Designing a minibinder against an IS200/IS605 family transposase

The target is an IS200/IS605 family transposase from a Candidatus Woesearchaeota archaeon.

Target sequence: MENTYLNFNHSIGTNFWHLEWCPKYRYKIFRKEKNKNFCIIALYEAAKRYEIEFKTLNVQEDHLHAVASHLHAVASLPKGMSDVKAVNLLKGFTSFLLFRLVSNFRKRYPKGYLWSQGYFSATVGFSDLEKTIDYVNNQDAHHCLVSN

Starting binder sequence: NIEEIAKKQAEKLTEDFEELKEEALGEEKAAVEDVTKEEFKEMFYNVLRKQLELEEEEEEKEEKQ

This is the structural model for those sequences.
């Protein structure tokens, strides 16, 4: 048997997820590069704490989309962690950090919810991983070409 | 010095950590429940330091254009 997947003791397969979510109220809170960078760095710090691995991460802002700011990621989750748990941890942790790093956010979100409720998730098969990574990475390029 | 600035800011942000935890709202509460003051201070330090490093890199590129 020739299996290229890593054997994690109890399973054969991968735990890759395509994840998307956005700020509450569709404000353009990541228009300033500094705030976008805070978000990206905070996401990596939260992921490191919870053993989540981003294969790619893209924070969109300032587009002519229906969503002014939008987070796209392909992530590997630790065995036994659900996409729901991972998103809740990432949302909660980044919200805690960002509200304290960017004081103006509390004025826009006085009830303490930076992120919109809900998210998109879909499993990503091993054979589709590179295509999904490319899709996530190229969304800004497609939108930039259209938005001119 | 970037490290000194980031360390001082992280210390200030976590100075009243117990009050900070009690003031957590909404989606923050579950995420922060099992994190220590030292862990948060390190996380704030890392985020602040990396942000300052990016700003320095951007300034160097603009100066060398």

All structures and binding outcomes here are computed predictions, not measurements.

1. What is the expected effect of the binder mutations V32F, V35G and E58P? Prediction: probably unchanged binding, so the starting design remains the current lead. In helix 2, Phe32 lies against target Phe96 as valine did. Gly35, in the following loop, gives up contact with target Phe93, while Pro58 in helix 3 removes a negative charge near target Glu33. Loss and relief may cancel.

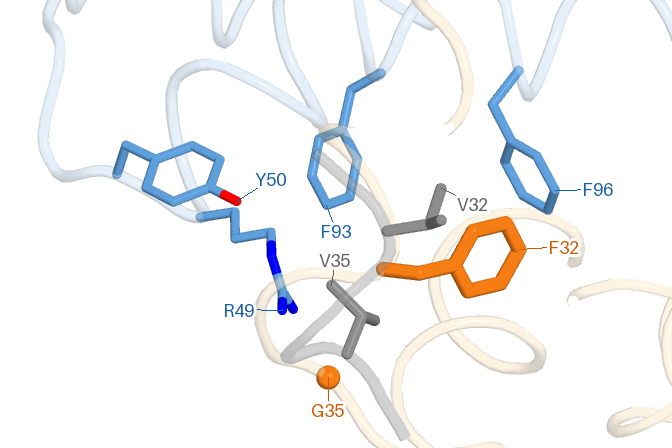
V35G and V32F near target Arg49, Tyr50, Phe93 and Phe96, with old side chains gray, new ones orange and target residues blue. Here and below, any dashes link polar atoms that lie close in one sampled model; some don't hold up in repeat predictions, and the text doesn't count them.

2. Should we worry about binding with L20H, L25A and F40Y? Prediction: no, it seems unaffected, and the lead stands. His20 in helix 1 keeps leucine's contacts with target Phe96 and Arg100 and adds a hydrogen bond to that arginine. Loop residue 25 loses only glancing contacts. Tyr40 in helix 3 covers target Phe93, Phe96 and Leu97 as phenylalanine did.

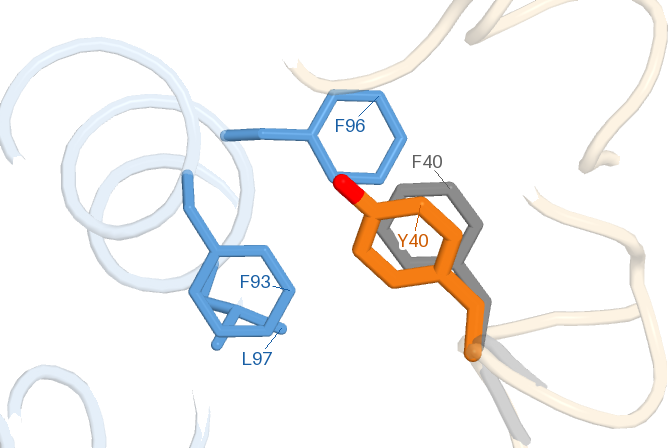
F40Y with target Phe93, Phe96 and Leu97.

3. Are E28S and V47I likely to make the binder stickier? Prediction: yes, likely stickier, and this mutant becomes the current lead. In helix 3, Ile47 keeps valine's contacts with target Phe38, Ile41, Glu45 and Leu101, and its extra carbon reaches Ala42 and Leu97. Ser28 in helix 2 stays against target Phe96 but gives up salt bridges to Arg100 and Arg106. Fuller hydrophobic packing, a better fit at 28, or both could be responsible.

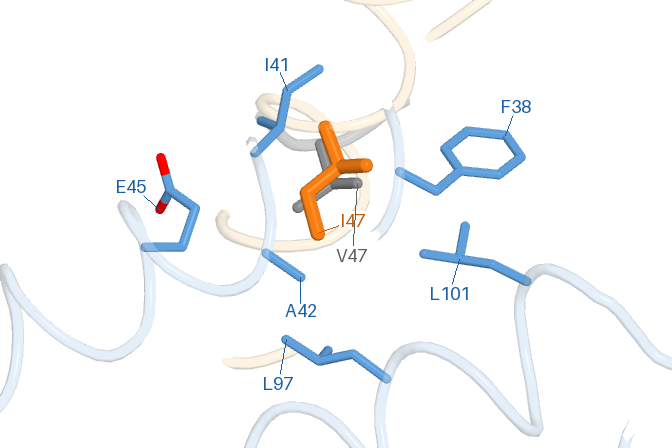
V47I among target Phe38, Ile41, Ala42, Glu45, Leu97 and Leu101.

4. What outcome is expected from S28H, D34Y and F44Q? Prediction: probably diminished binding, so the mutant is dropped. The bulkier His28 shifts from target Phe96 to Gly92 and Ser95. Tyr34, in the loop after helix 2, trades a salt bridge with target Arg49 for a backbone hydrogen bond. Gln44 in helix 3 loses target Arg100 and sets a polar amide against Leu97 and Leu101. Any of these could be costly.

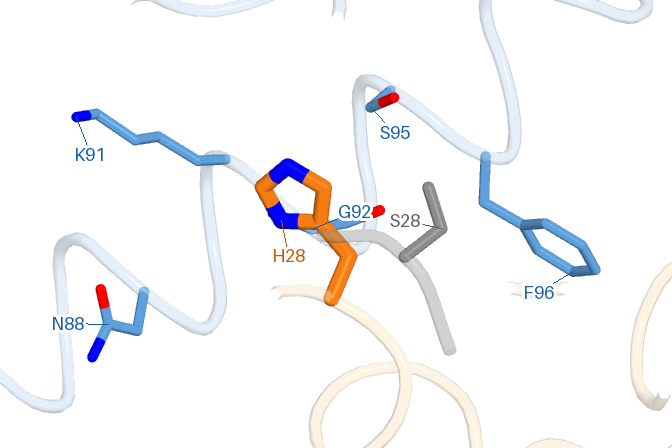
S28H near target Gly92, Ser95 and Phe96.

5. Is there reason for concern about L25G and M43T? Prediction: no, they should enhance binding, and both enter the current lead. Thr43 in helix 3 keeps methionine's contact with target Phe93 and exchanges Arg49 for Glu45 and Leu97. A short, partly polar side chain may suit this border between charged and oily surface. Leu25 only brushed the target, so any benefit from glycine might come through loop shape.

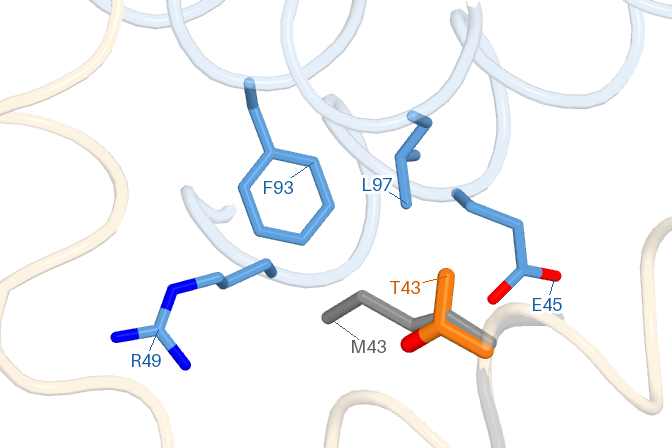
M43T with target Glu45, Arg49, Phe93 and Leu97.

6. Would E39A and Q51S tighten binding? Prediction: no, it is likely unchanged, and neither is kept. Both shorten helix 3 side chains. Ala39 forfeits a salt bridge to target Arg49, and Ser51 loses target Lys34 while still touching Phe38. Neither lost contact appears essential.

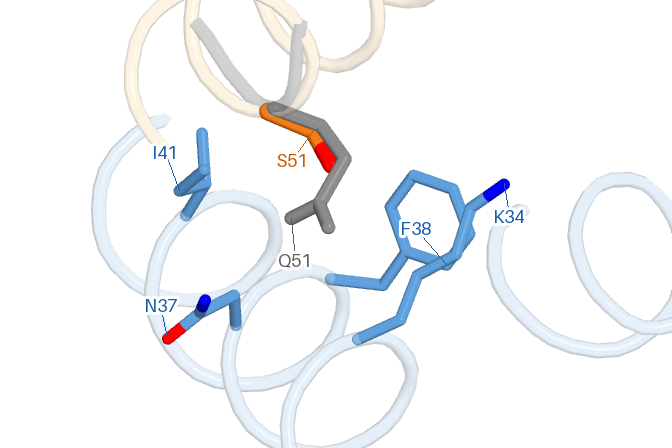
Q51S near target Lys34, Asn37, Phe38 and Ile41.

7. What should we expect from V32F, E39S and N46A? Prediction: probably diminished binding, so the lead stands. Phe32 still meets target Phe96, Ser39 loses the bridge to target Arg49, and Ala46 in helix 3 nearly lets go of target Glu45. Binder residues 24, 28 and 31 also lose contacts. V32F and the loss of that bridge each appeared in neutral mutants, so suspicion falls on N46A or the combination.

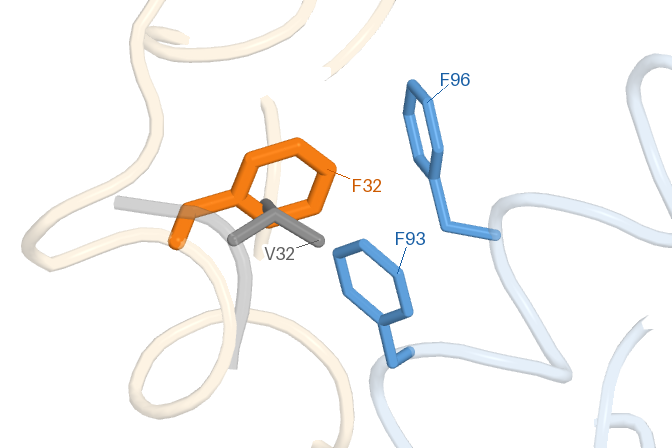
V32F beside target Phe93 and Phe96.

8. Should A24E, G26N and A31V worry us? Prediction: no, they seem to leave binding alone, and none is kept. Glu24, in the loop before helix 2, adds salt bridges to target Arg100 and Arg106, and Asn26 gains a hydrogen bond to target Tyr113. In helix 2, Val31 reaches target Asn88 but loses alanine's backbone hydrogen bond to Tyr50. That loss may offset the gains, or exposed polar contacts may be worth little in competition with water.

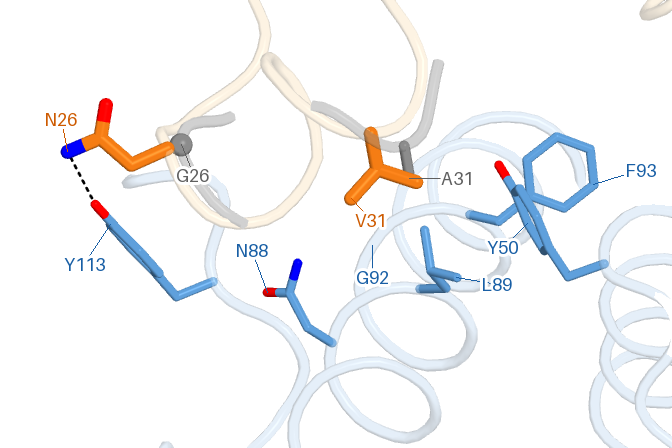
A31V and G26N near target Tyr50, Asn88, Leu89, Gly92, Phe93 and Tyr113.

9. Are V35L, T43M and F44L likely to strengthen binding? Prediction: no, it is likely unchanged, and the lead stands. Leu35 moves from target Arg49 onto Phe93 and Phe96, while Met43 touches the same residues as threonine. Leu44 loses target Arg100 but keeps Leu97 and Leu101, suggesting that an aliphatic side chain can replace the ring.

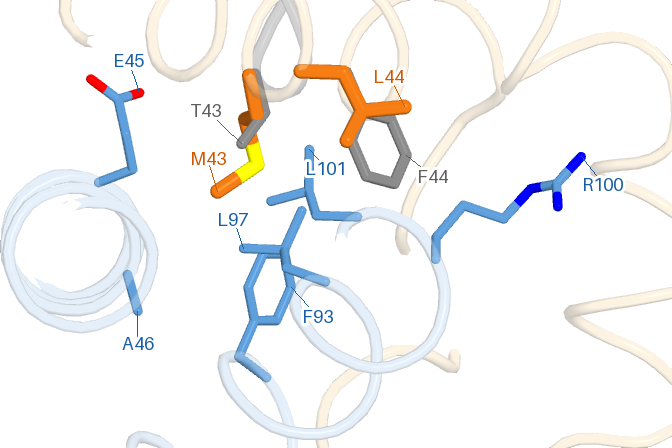
T43M and F44L near target Glu45, Phe93, Leu97, Arg100 and Leu101.

10. What is the expected outcome of L20F and E39L? Prediction: probably unchanged binding, so neither is carried forward. Phe20 finds the same partners as leucine, target Phe96 and Arg100. Leu39 rests against target Arg49 in place of the salt bridge, again suggesting that this charge pair is optional.

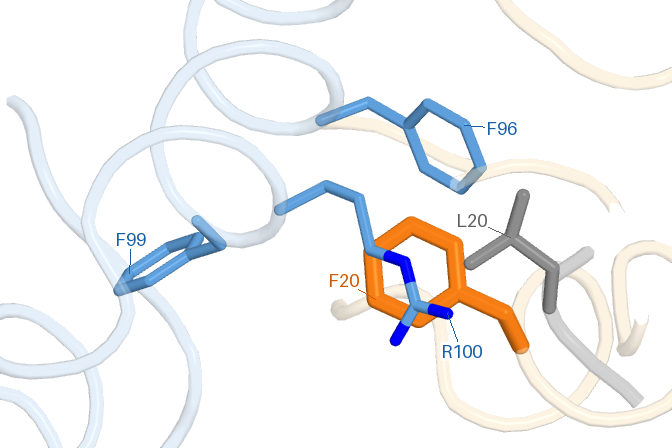
L20F near target Phe96, Phe99 and Arg100.

11. Need we worry about L20N and V35L? Prediction: no, binding seems unaffected, and the lead stays. Polar Asn20 retains target Phe96 and Arg100, adding a backbone hydrogen bond to the latter. Leu35 reaches target Phe93 and Phe96, but binder Phe40 loses Phe93, so the packing may simply be redistributed.

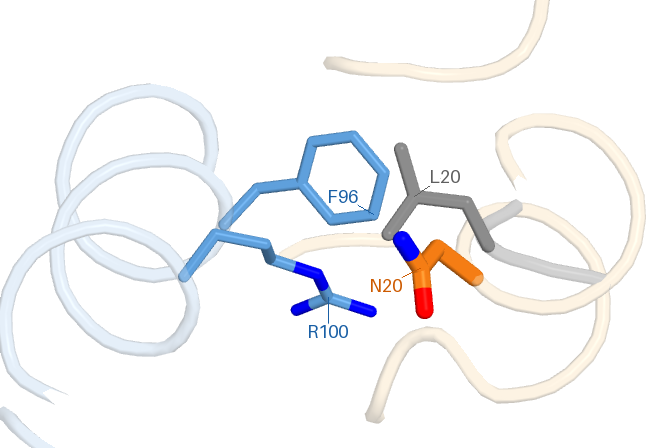
L20N with target Phe96 and Arg100.

12. Would A31F and V35L make the binder stickier? Prediction: no, likely less sticky, and the mutant is dropped. Phe31 gains target Asn88 but loses Phe93 and the backbone hydrogen bond to Tyr50. Leu35 adds target Phe93. Since V35L was tolerated in other mutants, the ring at 31 is the likelier cause. Valine also lost the hydrogen bond without an overall penalty, which points to excess bulk where the helix passes target Gly92.

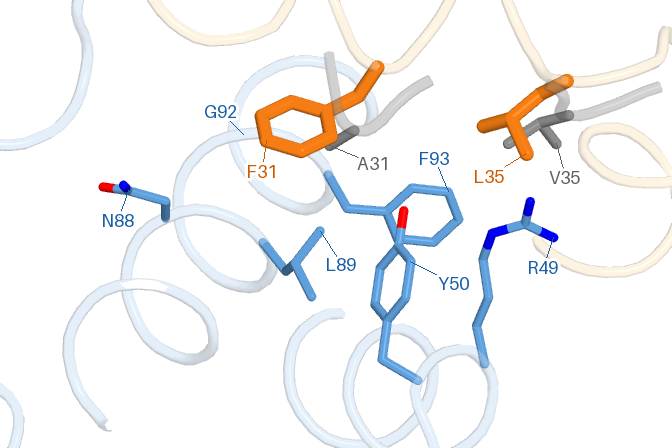
A31F and V35L near target Arg49, Tyr50, Leu89, Gly92 and Phe93.

13. What is expected of E19Q and L54I? Prediction: probably unchanged binding, and neither is kept. Residue 19 in helix 1 has no lasting target contact before or after. Ile54, late in helix 3, meets target Asn37 as leucine did, so the chemistry hardly changes.

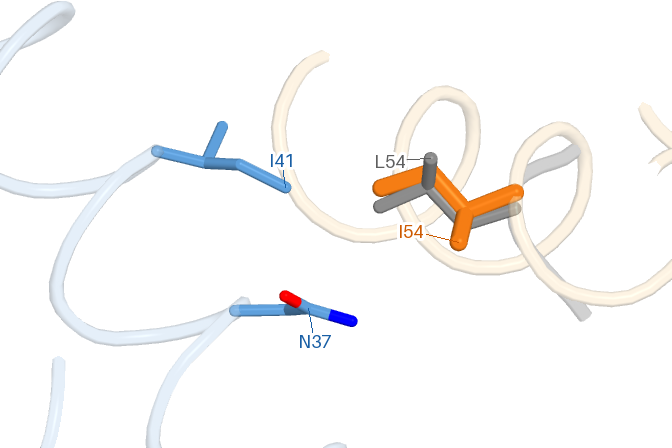
L54I near target Asn37 and Ile41.

14. Are L20D and V35Y cause for concern? Prediction: no, they seem to leave binding alone, and the lead stands. Asp20 keeps leucine's contacts and adds a salt bridge and backbone hydrogen bond to target Arg100. Tyr35 spans target Arg49 and Phe93, while binder Asp34 loses its bridge to Arg49. Position 20 appears to accept oily, polar and charged residues alike.

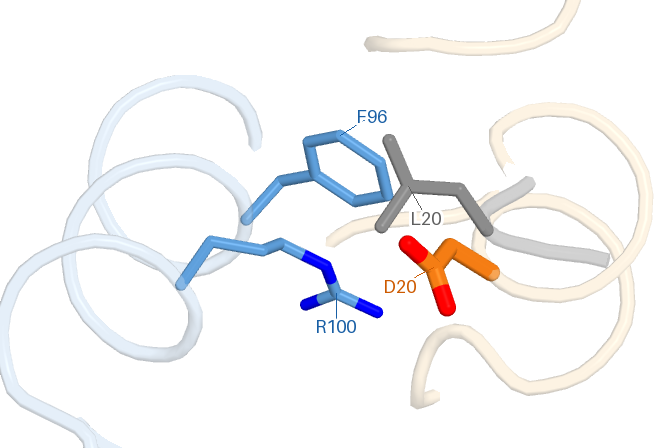
L20D with target Phe96 and Arg100.

15. Are S28E and T43M likely to tighten binding? Prediction: no, likely weaker, so the reversions are dropped. In the current lead, Ser28 hydrogen-bonds to the backbone of target Gly92 and Phe96. Glu28 trades those bonds for a hydrogen bond to target Ser95 and a salt bridge to Arg100. Met43 loses target Glu45 and Leu97. T43M was tolerated in mutant 9, and His28 also appeared in a weaker mutant, so a small residue at 28 probably matters.

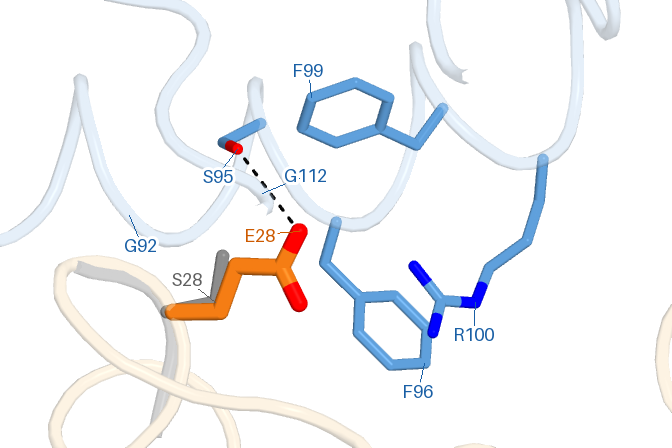
S28E near target Gly92, Ser95, Phe96 and Arg100.

16. What is the expected outcome of A30E, V32I and V35L? Prediction: probably improved binding, making this mutant the current lead. In helix 2, Ala30 had no lasting contact, whereas Glu30 forms a salt bridge with target Lys85 and lies against Leu89. Ile32 keeps valine's contact with target Phe96, and Leu35 extends from target Arg49 across Phe93 and Phe96. Earlier V35L mutants brought no gain, so the benefit plausibly needs Glu30, Ile32 or both.

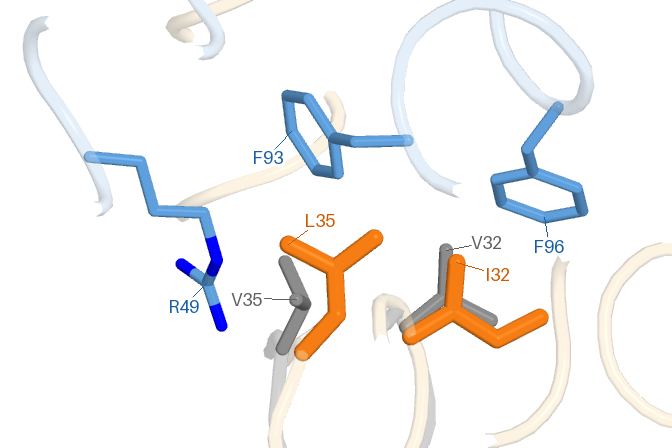
V35L and V32I with target Arg49, Phe93 and Phe96.

17. Should we worry about F40Y and L54E? Prediction: no, binding seems unaffected, and neither is kept. Tyr40 preserves the ring's packing and adds a hydrogen bond to the backbone of target Phe96. Glu54 replaces packing on target Asn37 with a hydrogen bond. Nearby, binder Gln51 and Glu55 lose target Lys34, perhaps offsetting these gains.

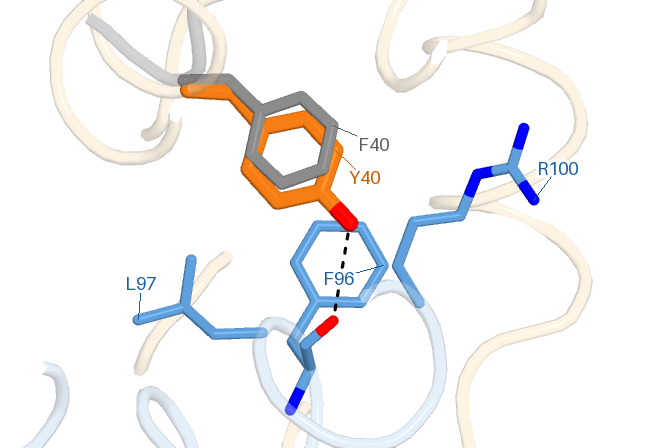
F40Y near target Phe96, Leu97 and Arg100.

18. Would K21R and E27W make the binder stickier? Prediction: no, likely less sticky, so the lead stands. Residue 21 in helix 1 only grazes target Phe96 either way. In helix 2, Glu27 hydrogen-bonds to target Ser95 and the Leu114 backbone. Trp27 loses both bonds and lies instead against target Asn88, Lys91, Trp115, Ser116 and Gln117. The broad ring probably cannot replace a well-placed hydrogen-bond acceptor.

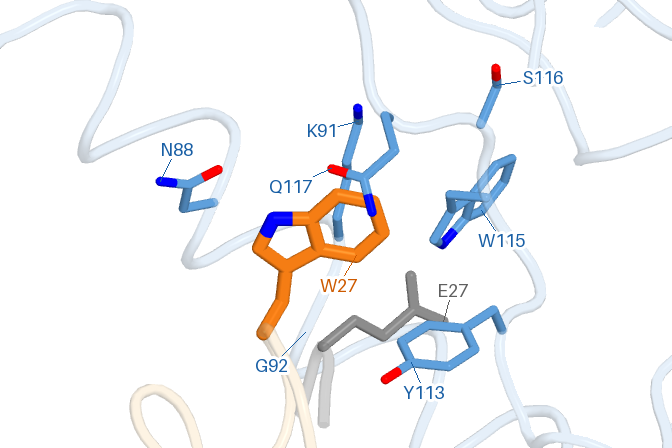
E27W near target Asn88, Lys91, Tyr113, Trp115, Ser116 and Gln117.

19. What outcome is expected from G25H and F44I? Prediction: probably unchanged binding, and neither is kept. His25 loses glycine's faint contacts with target Lys111 and Gly112. Ile44 keeps target Leu97 and Leu101, while binder Phe40 picks up the relinquished Arg100. As with leucine, hydrophobic character seems enough at 44.

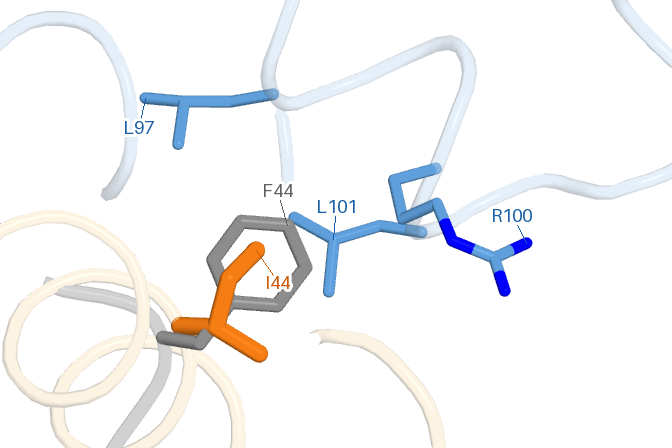
F44I with target Leu97, Arg100 and Leu101.

The best design overall is mutant 16, which carries L25G, E28S, A30E, V32I, V35L, M43T and V47I. It is predicted to bind far better than the starting design, with a confidently modelled interface.

Final binder sequence: NIEEIAKKQAEKLTEDFEELKEEAGGESKEAIEDLTKEEFKETFYNILRKQLELEEEEEEKEEKQ

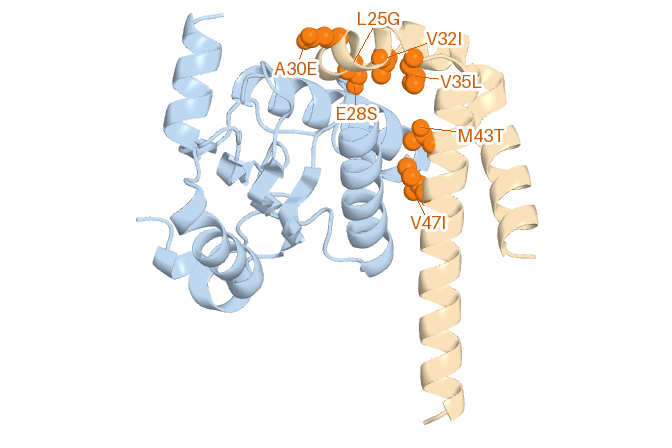
The final complex, with the target pale blue, the binder pale orange and side chains that differ from the start as orange spheres.

What does this target want from a binder? The predictions favor hydrophobic cover for target Phe93, Phe96, Leu97 and Leu101, supplied by binder Ile32, Leu35, Phe40 and a nonpolar residue at 44. They also favor isoleucine at 47, against target Phe38, Ile41 and Ala42, and threonine at 43, beside target Glu45. Where helix 2 passes target Gly92, they favor small residues: serine at 28 and alanine at 31, where valine is tolerated.

Among polar contacts, the predictions favor keeping binder Glu27 bonded to target Ser95 and the Leu114 backbone, Glu30 paired with target Lys85, and perhaps Asn46 against target Glu45. Binder positions 20, 39 and 54 look permissive, and extra salt bridges to target Arg100 bring no predicted gain. The choices to avoid are tryptophan at 27, larger side chains at 28, phenylalanine at 31 and possibly glutamine at 44. Because every mutant combines mutations, these preferences remain inferences.